Reshaping a minibinder for a Bacteroidota response regulator

The surface this binder covers is a stretch of helices and loops on a response regulator transcription factor from Bacteroidota. It mixes acidic side chains, nonpolar patches and a few basic residues, and the binder lays three helices against it.

The target sequence is: MIPILLIEDQVELCEILKDTLSLYGFDVTYALNGDDGYNEFISLDPKLVIIDIMMPGSDGFSAVKKIRLVNKDVPIIMLTAKPLTEDLVKAFDLGCNDFVRKPFAMEELIARIKSFAKVPGNATSAAHDIYRFGNFSLNASTHELTNDSKRFQLSYKEVELLKRLCEAKSTVVERQDLLMELWGSDNVFNNKTMNVYISRLRNYLDSDKSVEILTIRGFGYKLIEKNH

The starting binder sequence is: FNEKHGKKYIKKLKEEAKKSPNPEKYYKKAEENEKKFKEIQKKIDELFAKLETGKLGNKEFDESMKEVFKLLMEQFNILFNIVMLLKELRSE

In silico complex, binder last:
Amino acid sequence: MIPILLIEDQVELCEILKDTLSLYGFDVTYALNGDDGYNEFISLDPKLVIIDIMMPGSDGFSAVKKIRLVNKDVPIIMLTAKPLTEDLVKAFDLGCNDFVRKPFAMEELIARIKSFAKVPGNATSAAHDIYRFGNFSLNASTHELTNDSKRFQLSYKEVELLKRLCEAKSTVVERQDLLMELWGSDNVFNNKTMNVYISRLRNYLDSDKSVEILTIRGFGYKLIEKNH
Amino acid sequence: FNEKHGKKYIKKLKEEAKKSPNPEKYYKKAEENEKKFKEIQKKIDELFAKLETGKLGNKEFDESMKEVFKLLMEQFNILFNIVMLLKELRSE
């Protein structure tokens, strides 16, 4: 997940933004004032900073100034409730890269974050990753799952999930480990989404009874081979 | 996902509204947002019921997941509106 620093005094907004942005692969750490925000900036080294300029005492502008003294390049997005033209000019003069007016559509904020915080290459580097289990063969490069009679084209997430289960073949992979490794967070939405992908994988594997994905209640999943 | 946050913030808005000179304003807005939130949650639950079969073709799966994300964003916007009402209330 890509680290983002949020400097915002309203804790409820921080919590909503953290949860929303986690769905898009961003890990939000927040601070409730400019001074704590600057200290967190130094320790976190985030890929992008979001700062509310309407915090008490011009604290947002002070935080931008401090950050720009030590880092000229990190993208900074300002949030503002009612921007005066003077405040926008001041923000850009201090080195802010963009702004978003409150109240904002979450889609607007996410689009601006994606524009600045380019996601590191998530292309699979496993061009030679062939996984064989039972009568099945998974080619992680081509996203193809085959057996003697059938060929399935898998989505990226289906491949990554099955690959991870294959790598742990004879052991349980804990639910939380799968969620953190493949989705970046252990939230209710990612839990439900993982269940959907497990169901799809089971349907693909059901064409041949040589393998099974077992649910280990309260723990996770295990891929087993039914060798004869 | 959002249902727990919805309950938390709506309850908080109603509790803090008791201290406002005009609590009825906030009670009405809380109920309007709660109704919309629950309607959207029902649609999300219906989509997950289809998705959880594991039997959707790839195209319908992709379309259904996109719709789930769209509906989640609508719920986040409702939560954001509730939080802004809390900020307005606290500034009175």

All structures and binding changes here are computed from modelled interfaces, and none is measured. Each round makes one or more replacements in the parent sequence, meaning the best binder so far.

We begin with p.Leu56Asn and p.Leu79Lys. The binder's Leu56, in a loop, hydrogen-bonds through its backbone to target Arg200, while Leu79, in the third helix, rests on target Ile16. Is the pair likely to strengthen binding? No, it is probably neutral, and the parent sequence stays. Both contacts survive, plausibly because a backbone bond needs no particular side chain and lysine's carbon stem can stand in for leucine.

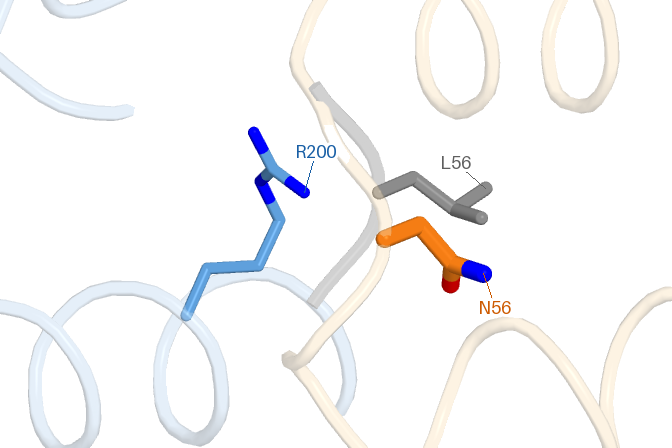
The p.Leu56Asn site beside target Arg200, with the old side chain in gray, the new one in orange and target residues in blue. Dashes in these pictures mark polar contacts in a single prediction; the description keeps to bonds found in a majority of the models.

Now take p.His5Arg, p.Phe80Gln and p.Met84Phe together. His5, in the binder's first helix, hydrogen-bonds to target Asp19. In the third helix, Phe80 lies against the target's Leu13, Pro103 and Phe104, and Met84 has no lasting contact. Do these replacements improve the modelled fit? Yes, predicted binding improves, and all three are kept. Arg5 forms salt bridges with target Glu15 and Asp19 and leans on Ile16. Gln80 gives up Leu13 but stays against the target's loop, hydrogen-bonding to the Phe104 backbone. Phe84 still makes no steady contact. A positive charge among acids and a partner for exposed backbone both make chemical sense, though we cannot divide the credit.

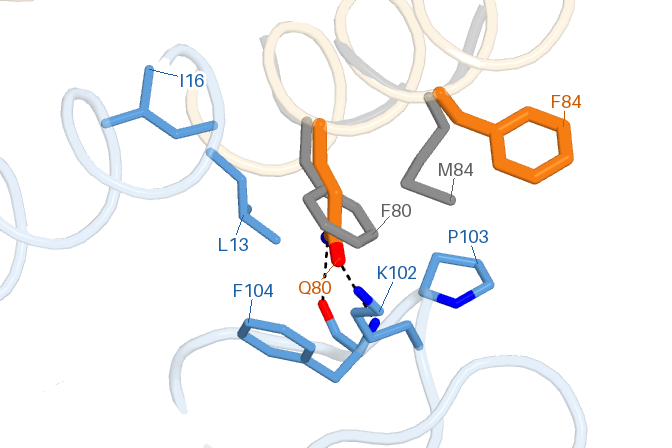
The p.Phe80Gln and p.Met84Phe sites, shown with target Leu13, Ile16, Lys102, Pro103 and Phe104.

Consider p.Leu72Gln, where the leucine, in the binder's third helix, sits against target Phe189. Is this variant predicted to bind less well than the parent sequence? Yes, less well, so it is dropped. No reliable pose emerges, leaving no new contacts to inspect. A polar amide is presumably a poorer neighbour for the aromatic ring than leucine is.

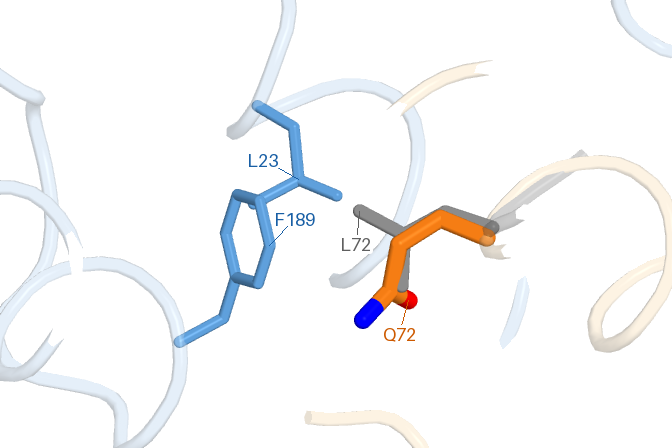
Binder position 72 in p.Leu72Gln, with target Leu23 and Phe189.

The next round combines p.Phe69Leu, p.Phe76Gln and p.Lys87Arg along the third helix. Phe69 touches the target's Tyr24 and Phe189, and Phe76 nestles among its Ile16, Leu17, Thr20, Phe104 and Met106. Lys87 sits near a like charge, target Lys102. Is this set likely to strengthen binding? No, it probably weakens it, and none is retained. Leu69 keeps only Phe189, and Gln76 only Thr20, now with a hydrogen bond. Arg87 gains salt bridges to target Glu8 and Asp9 and a hydrogen bond to Gln10, but remains near Lys102. The lost nonpolar packing may outweigh these polar gains.

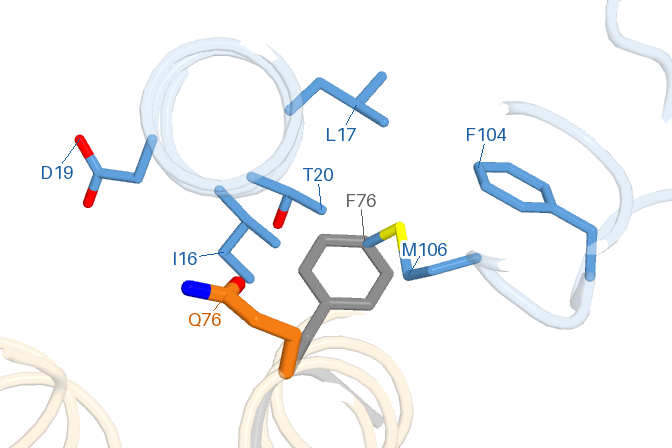
The p.Phe76Gln site among target Ile16, Leu17, Asp19, Thr20, Phe104 and Met106.

In the binder's second helix, p.Glu52Tyr replaces a glutamate that pairs with target Lys192 and bonds through its backbone to Ser199. Does it improve complementarity in the model? No, predicted binding is essentially unchanged, so Glu52 stays. The tyrosine keeps the backbone bond and lies across the target's Lys192, Asn195 and Val196. Its packing seems roughly to repay the lost salt bridge.

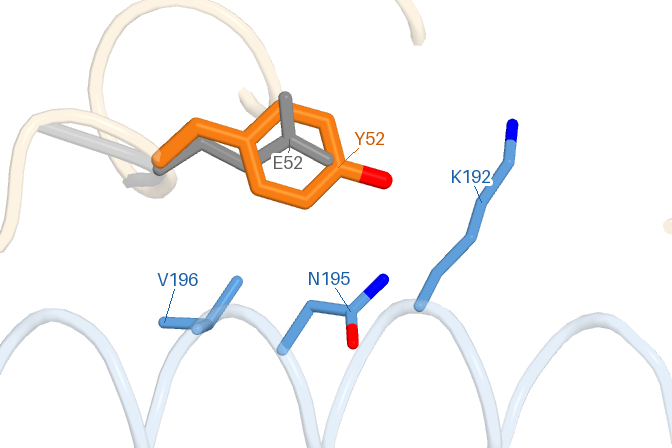
The p.Glu52Tyr replacement beside target Lys192, Asn195 and Val196.

Next come p.Phe1Ala and p.Val83Met. Phe1, at the binder's tip, touches the target's Asp19, Leu23, Asn187 and Phe189. Val83, in the third helix, fits against target Gln10, Glu12 and Leu13, with a backbone hydrogen bond to Gln10. Should we expect this variant to bind less well than the parent sequence? Yes, and it is set aside. The model cannot place it with confidence. Removing a ring could cost packing, and a longer side chain at 83 could crowd its neighbours, but this round cannot separate the two.

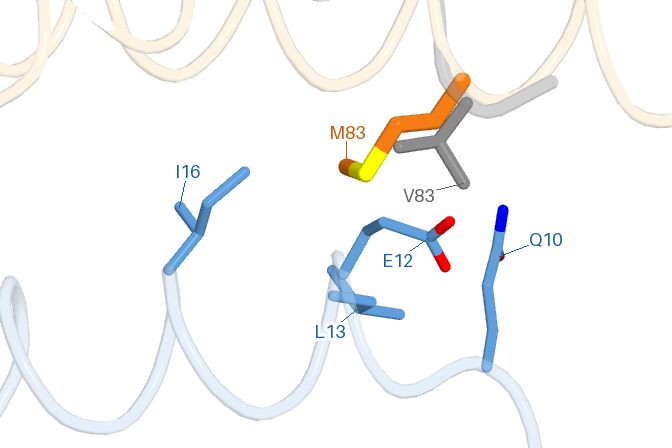
The p.Val83Met site, with target Gln10, Glu12, Leu13 and Ile16.

With p.Phe61Tyr, a hydroxyl is added to a third-helix ring that lies against the target's Val196, Tyr197 and Arg200. Is it likely to strengthen binding? Yes, likely, and Tyr61 joins the parent sequence. The new ring packs only on Val196, and binder Thr53 loses its backbone bond to target Asn203. The contacts do not account for the gain.

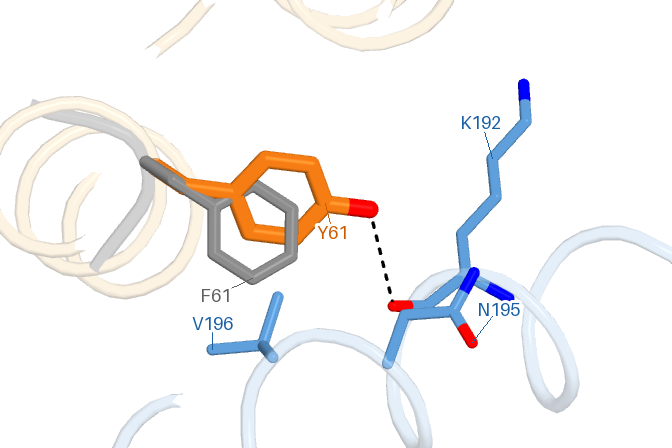
The p.Phe61Tyr replacement near target Lys192, Asn195 and Val196, with the old binder superimposed on the new pose.

Back at the binder's tip, p.Phe1Ser stands alone, replacing a ring that now rests on target Asp19 and Leu23. Does it improve the modelled fit? No, predicted binding worsens, and Phe1 stays. Serine only grazes Asp19, and binder Tyr9 loses its bond to the backbone of target Glu12. Together with the earlier alanine variant, this suggests that a small residue cannot cover the surface around Leu23.

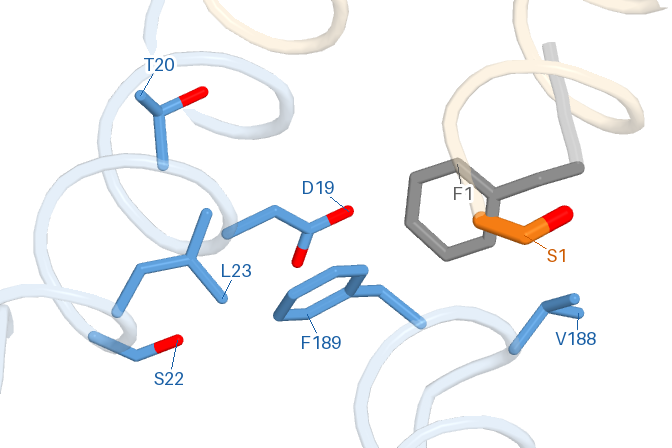
The p.Phe1Ser site, with target Asp19, Thr20, Ser22, Leu23, Val188 and Phe189.

Now pair p.Phe48Ile with p.Phe76Tyr. Phe48, in the binder's second helix, contacts target Phe189 and Lys192, while Phe76 still occupies the patch formed by the target's Ile16, Leu17, Thr20, Phe104 and Met106. Is this variant predicted to bind less well than the parent sequence? Yes, far less well, and both replacements are discarded. There is no trustworthy pose to examine. Isoleucine may not reach what the ring at 48 did, and the largely nonpolar patch around 76 may reject a hydroxyl, as it may have rejected glutamine. Either or both could be responsible.

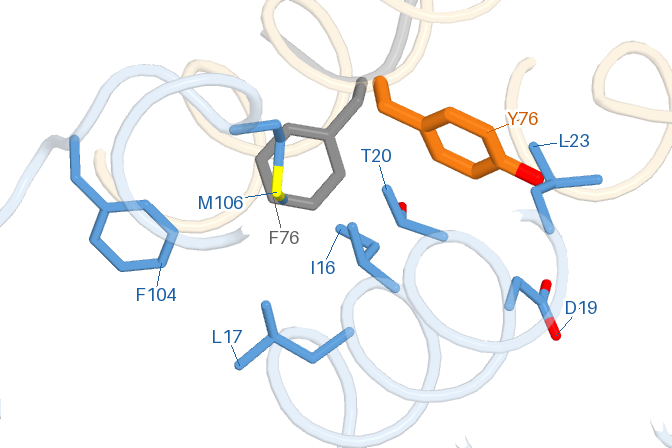
The p.Phe76Tyr site among target Ile16, Leu17, Asp19, Thr20, Leu23, Phe104 and Met106.

At the start of the first helix, p.Asn2Tyr changes a binder residue that has no consistent contact with the target. Is it likely to strengthen binding? Yes, likely, and it is carried forward. Tyr2 hydrogen-bonds to target Thr20, while binder Phe69 trades its contact with target Phe189 for Leu23. The longer side chain probably helps by reaching a polar partner that asparagine could not.

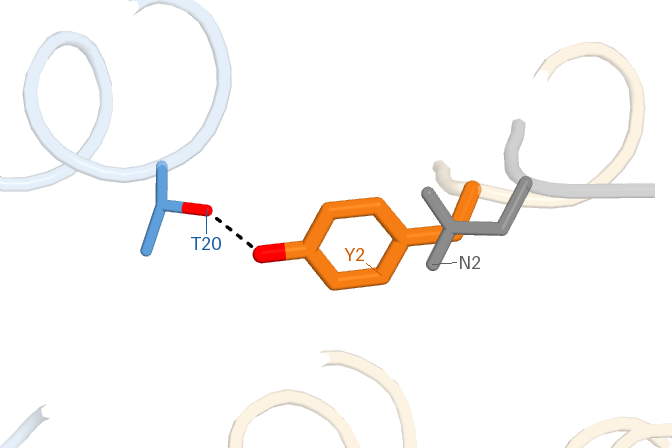
The p.Asn2Tyr replacement beside target Thr20.

Another round joins p.Asn58Asp and p.Val83Tyr, both in the third helix. Asn58 packs against target Arg200 and hydrogen-bonds to it through side chain and backbone. Val83 remains against the target's Gln10, Glu12 and Leu13. Does the pair improve complementarity in the model? No, predicted binding worsens greatly, and the parent sequence stands. Asp58 swaps its earlier contacts for a salt bridge to Arg200. Tyr83 keeps Gln10 and Leu13 and hydrogen-bonds to target Lys102, but loses Glu12 and the backbone bond to Gln10. As with methionine, extra bulk at 83 may disturb a close fit, although Asp58 could equally be the cause.

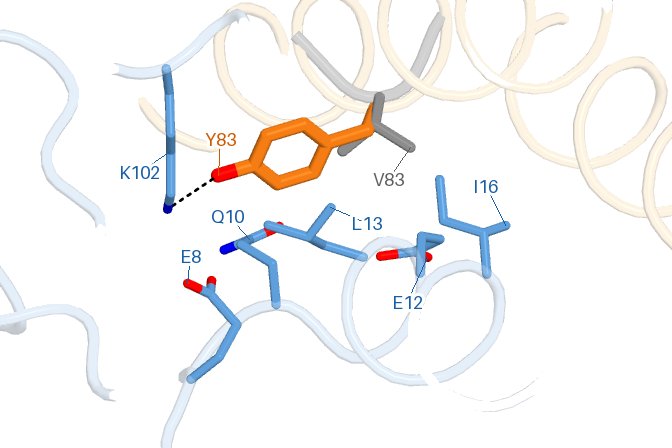
The p.Val83Tyr site, with target Glu8, Gln10, Glu12, Leu13, Ile16 and Lys102.

Take p.Leu51His with p.Phe69Tyr. Leu51, in the binder's second helix, touches target Val196, and Phe69 now lies against target Leu23 and Tyr24. Should we expect this variant to bind less well than the parent sequence? No, it is predicted to bind better, and both replacements are adopted. His51 keeps Val196. Tyr69 leaves Leu23 and spans Tyr24 and Phe189, and binder Phe1 regains target Asn187. A ring bridging two aromatic residues is a plausible benefit, but phenylalanine once made the same contacts, and neither replacement is tested alone.

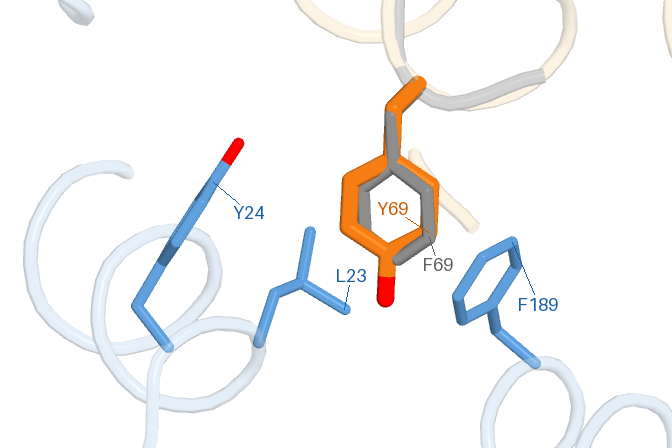
The p.Phe69Tyr site, with target Leu23, Tyr24 and Phe189.

With p.Leu72Arg, we return to the binder leucine that rests on target Phe189. Is this replacement likely to strengthen binding? No, it probably weakens it severely, so Leu72 remains. Arginine loses Phe189 and merely brushes target Leu23. Arginine can stack on aromatic rings, but it does not here, and its result and glutamine's both suggest that this spot needs a nonpolar side chain.

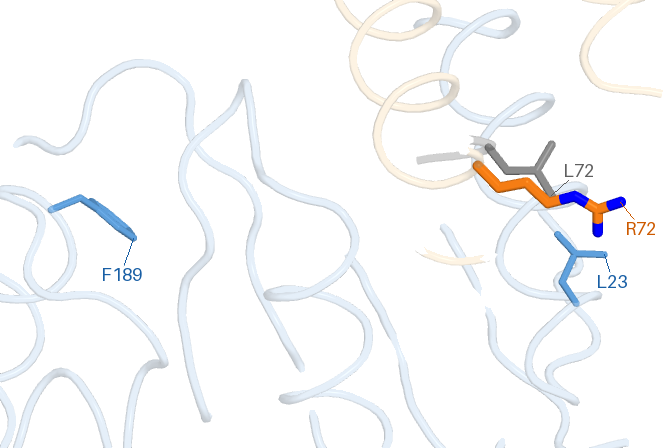
The p.Leu72Arg replacement near target Leu23 and Phe189.

Further along that helix, p.Leu79Met replaces the leucine that meets target Ile16. Does it improve the modelled fit? No, predicted binding worsens, and it is not kept. Methionine still touches Ile16, though binder Lys8 loses its salt bridge to target Glu15. Lysine was tolerated here alongside p.Leu56Asn, so a simple need for a nonpolar residue does not fit, and the local contacts leave the decline unexplained.

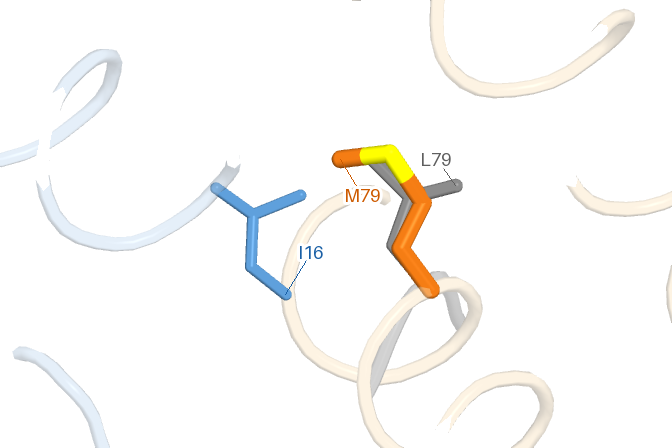
The p.Leu79Met replacement beside target Ile16.

In the binder's first helix, p.Tyr9Gln replaces a tyrosine that lies on target Glu12 and Ile16 and hydrogen-bonds to Glu15 and the Glu12 backbone. Is this variant predicted to bind less well than the parent sequence? Yes, less well, so Tyr9 stays. Glutamine retains only the bond to the Glu12 backbone, and the salt bridge between binder Lys8 and target Glu15 disappears. Tyrosine probably suits this mixed surface because it offers both a broad ring and a polar tip.

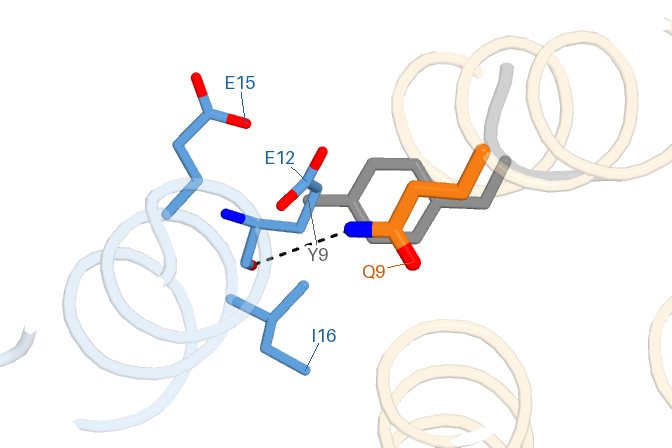
The p.Tyr9Gln site, with target Glu12, Glu15 and Ile16.

The best design overall carries p.Asn2Tyr, p.His5Arg, p.Leu51His, p.Phe61Tyr, p.Phe69Tyr, p.Phe80Gln and p.Met84Phe. It is predicted to bind far better than the starting binder, with a confidently modelled interface.

Its sequence is: FYEKRGKKYIKKLKEEAKKSPNPEKYYKKAEENEKKFKEIQKKIDELFAKHETGKLGNKEYDESMKEVYKLLMEQFNILQNIVFLLKELRSE

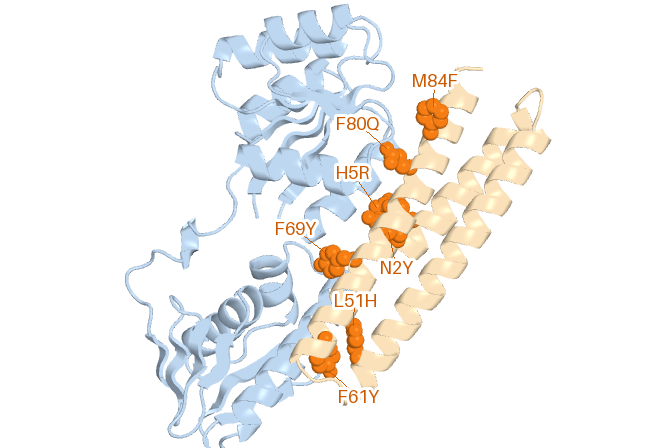
The final complex, with the target in pale blue, the binder in pale orange and side chains that differ from the start as orange spheres.

What does this target want from a binder? The predictions favor nonpolar packing at the heart of the interface: Leu72 against target Phe189 and, on evidence from combined replacements, Phe48 beside that same ring, Phe76 in the patch around target Ile16 and Met106, and a compact Val83 against target Leu13. They also favor aromatic residues around it, with Phe1 over target Leu23, Tyr2 reaching Thr20, Tyr9 across Glu12 and Ile16, and Tyr61 on Val196.

The best model meets the target's acidic Glu12, Glu15 and Asp19 with the binder's Arg5, Lys8, Lys12 and Arg90. It also sets Gln80 against the backbone of target Phe104, Tyr69 between Tyr24 and Phe189, and His51 on Val196, although these and Arg5 were only ever introduced in groups.

The predictions argue against polar or charged residues at binder position 72, small ones at 1, glutamine at 9, methionine at 79 and, less certainly, added polarity at 76 or bulk at 83. They give no reason to sacrifice existing packing for a new salt bridge.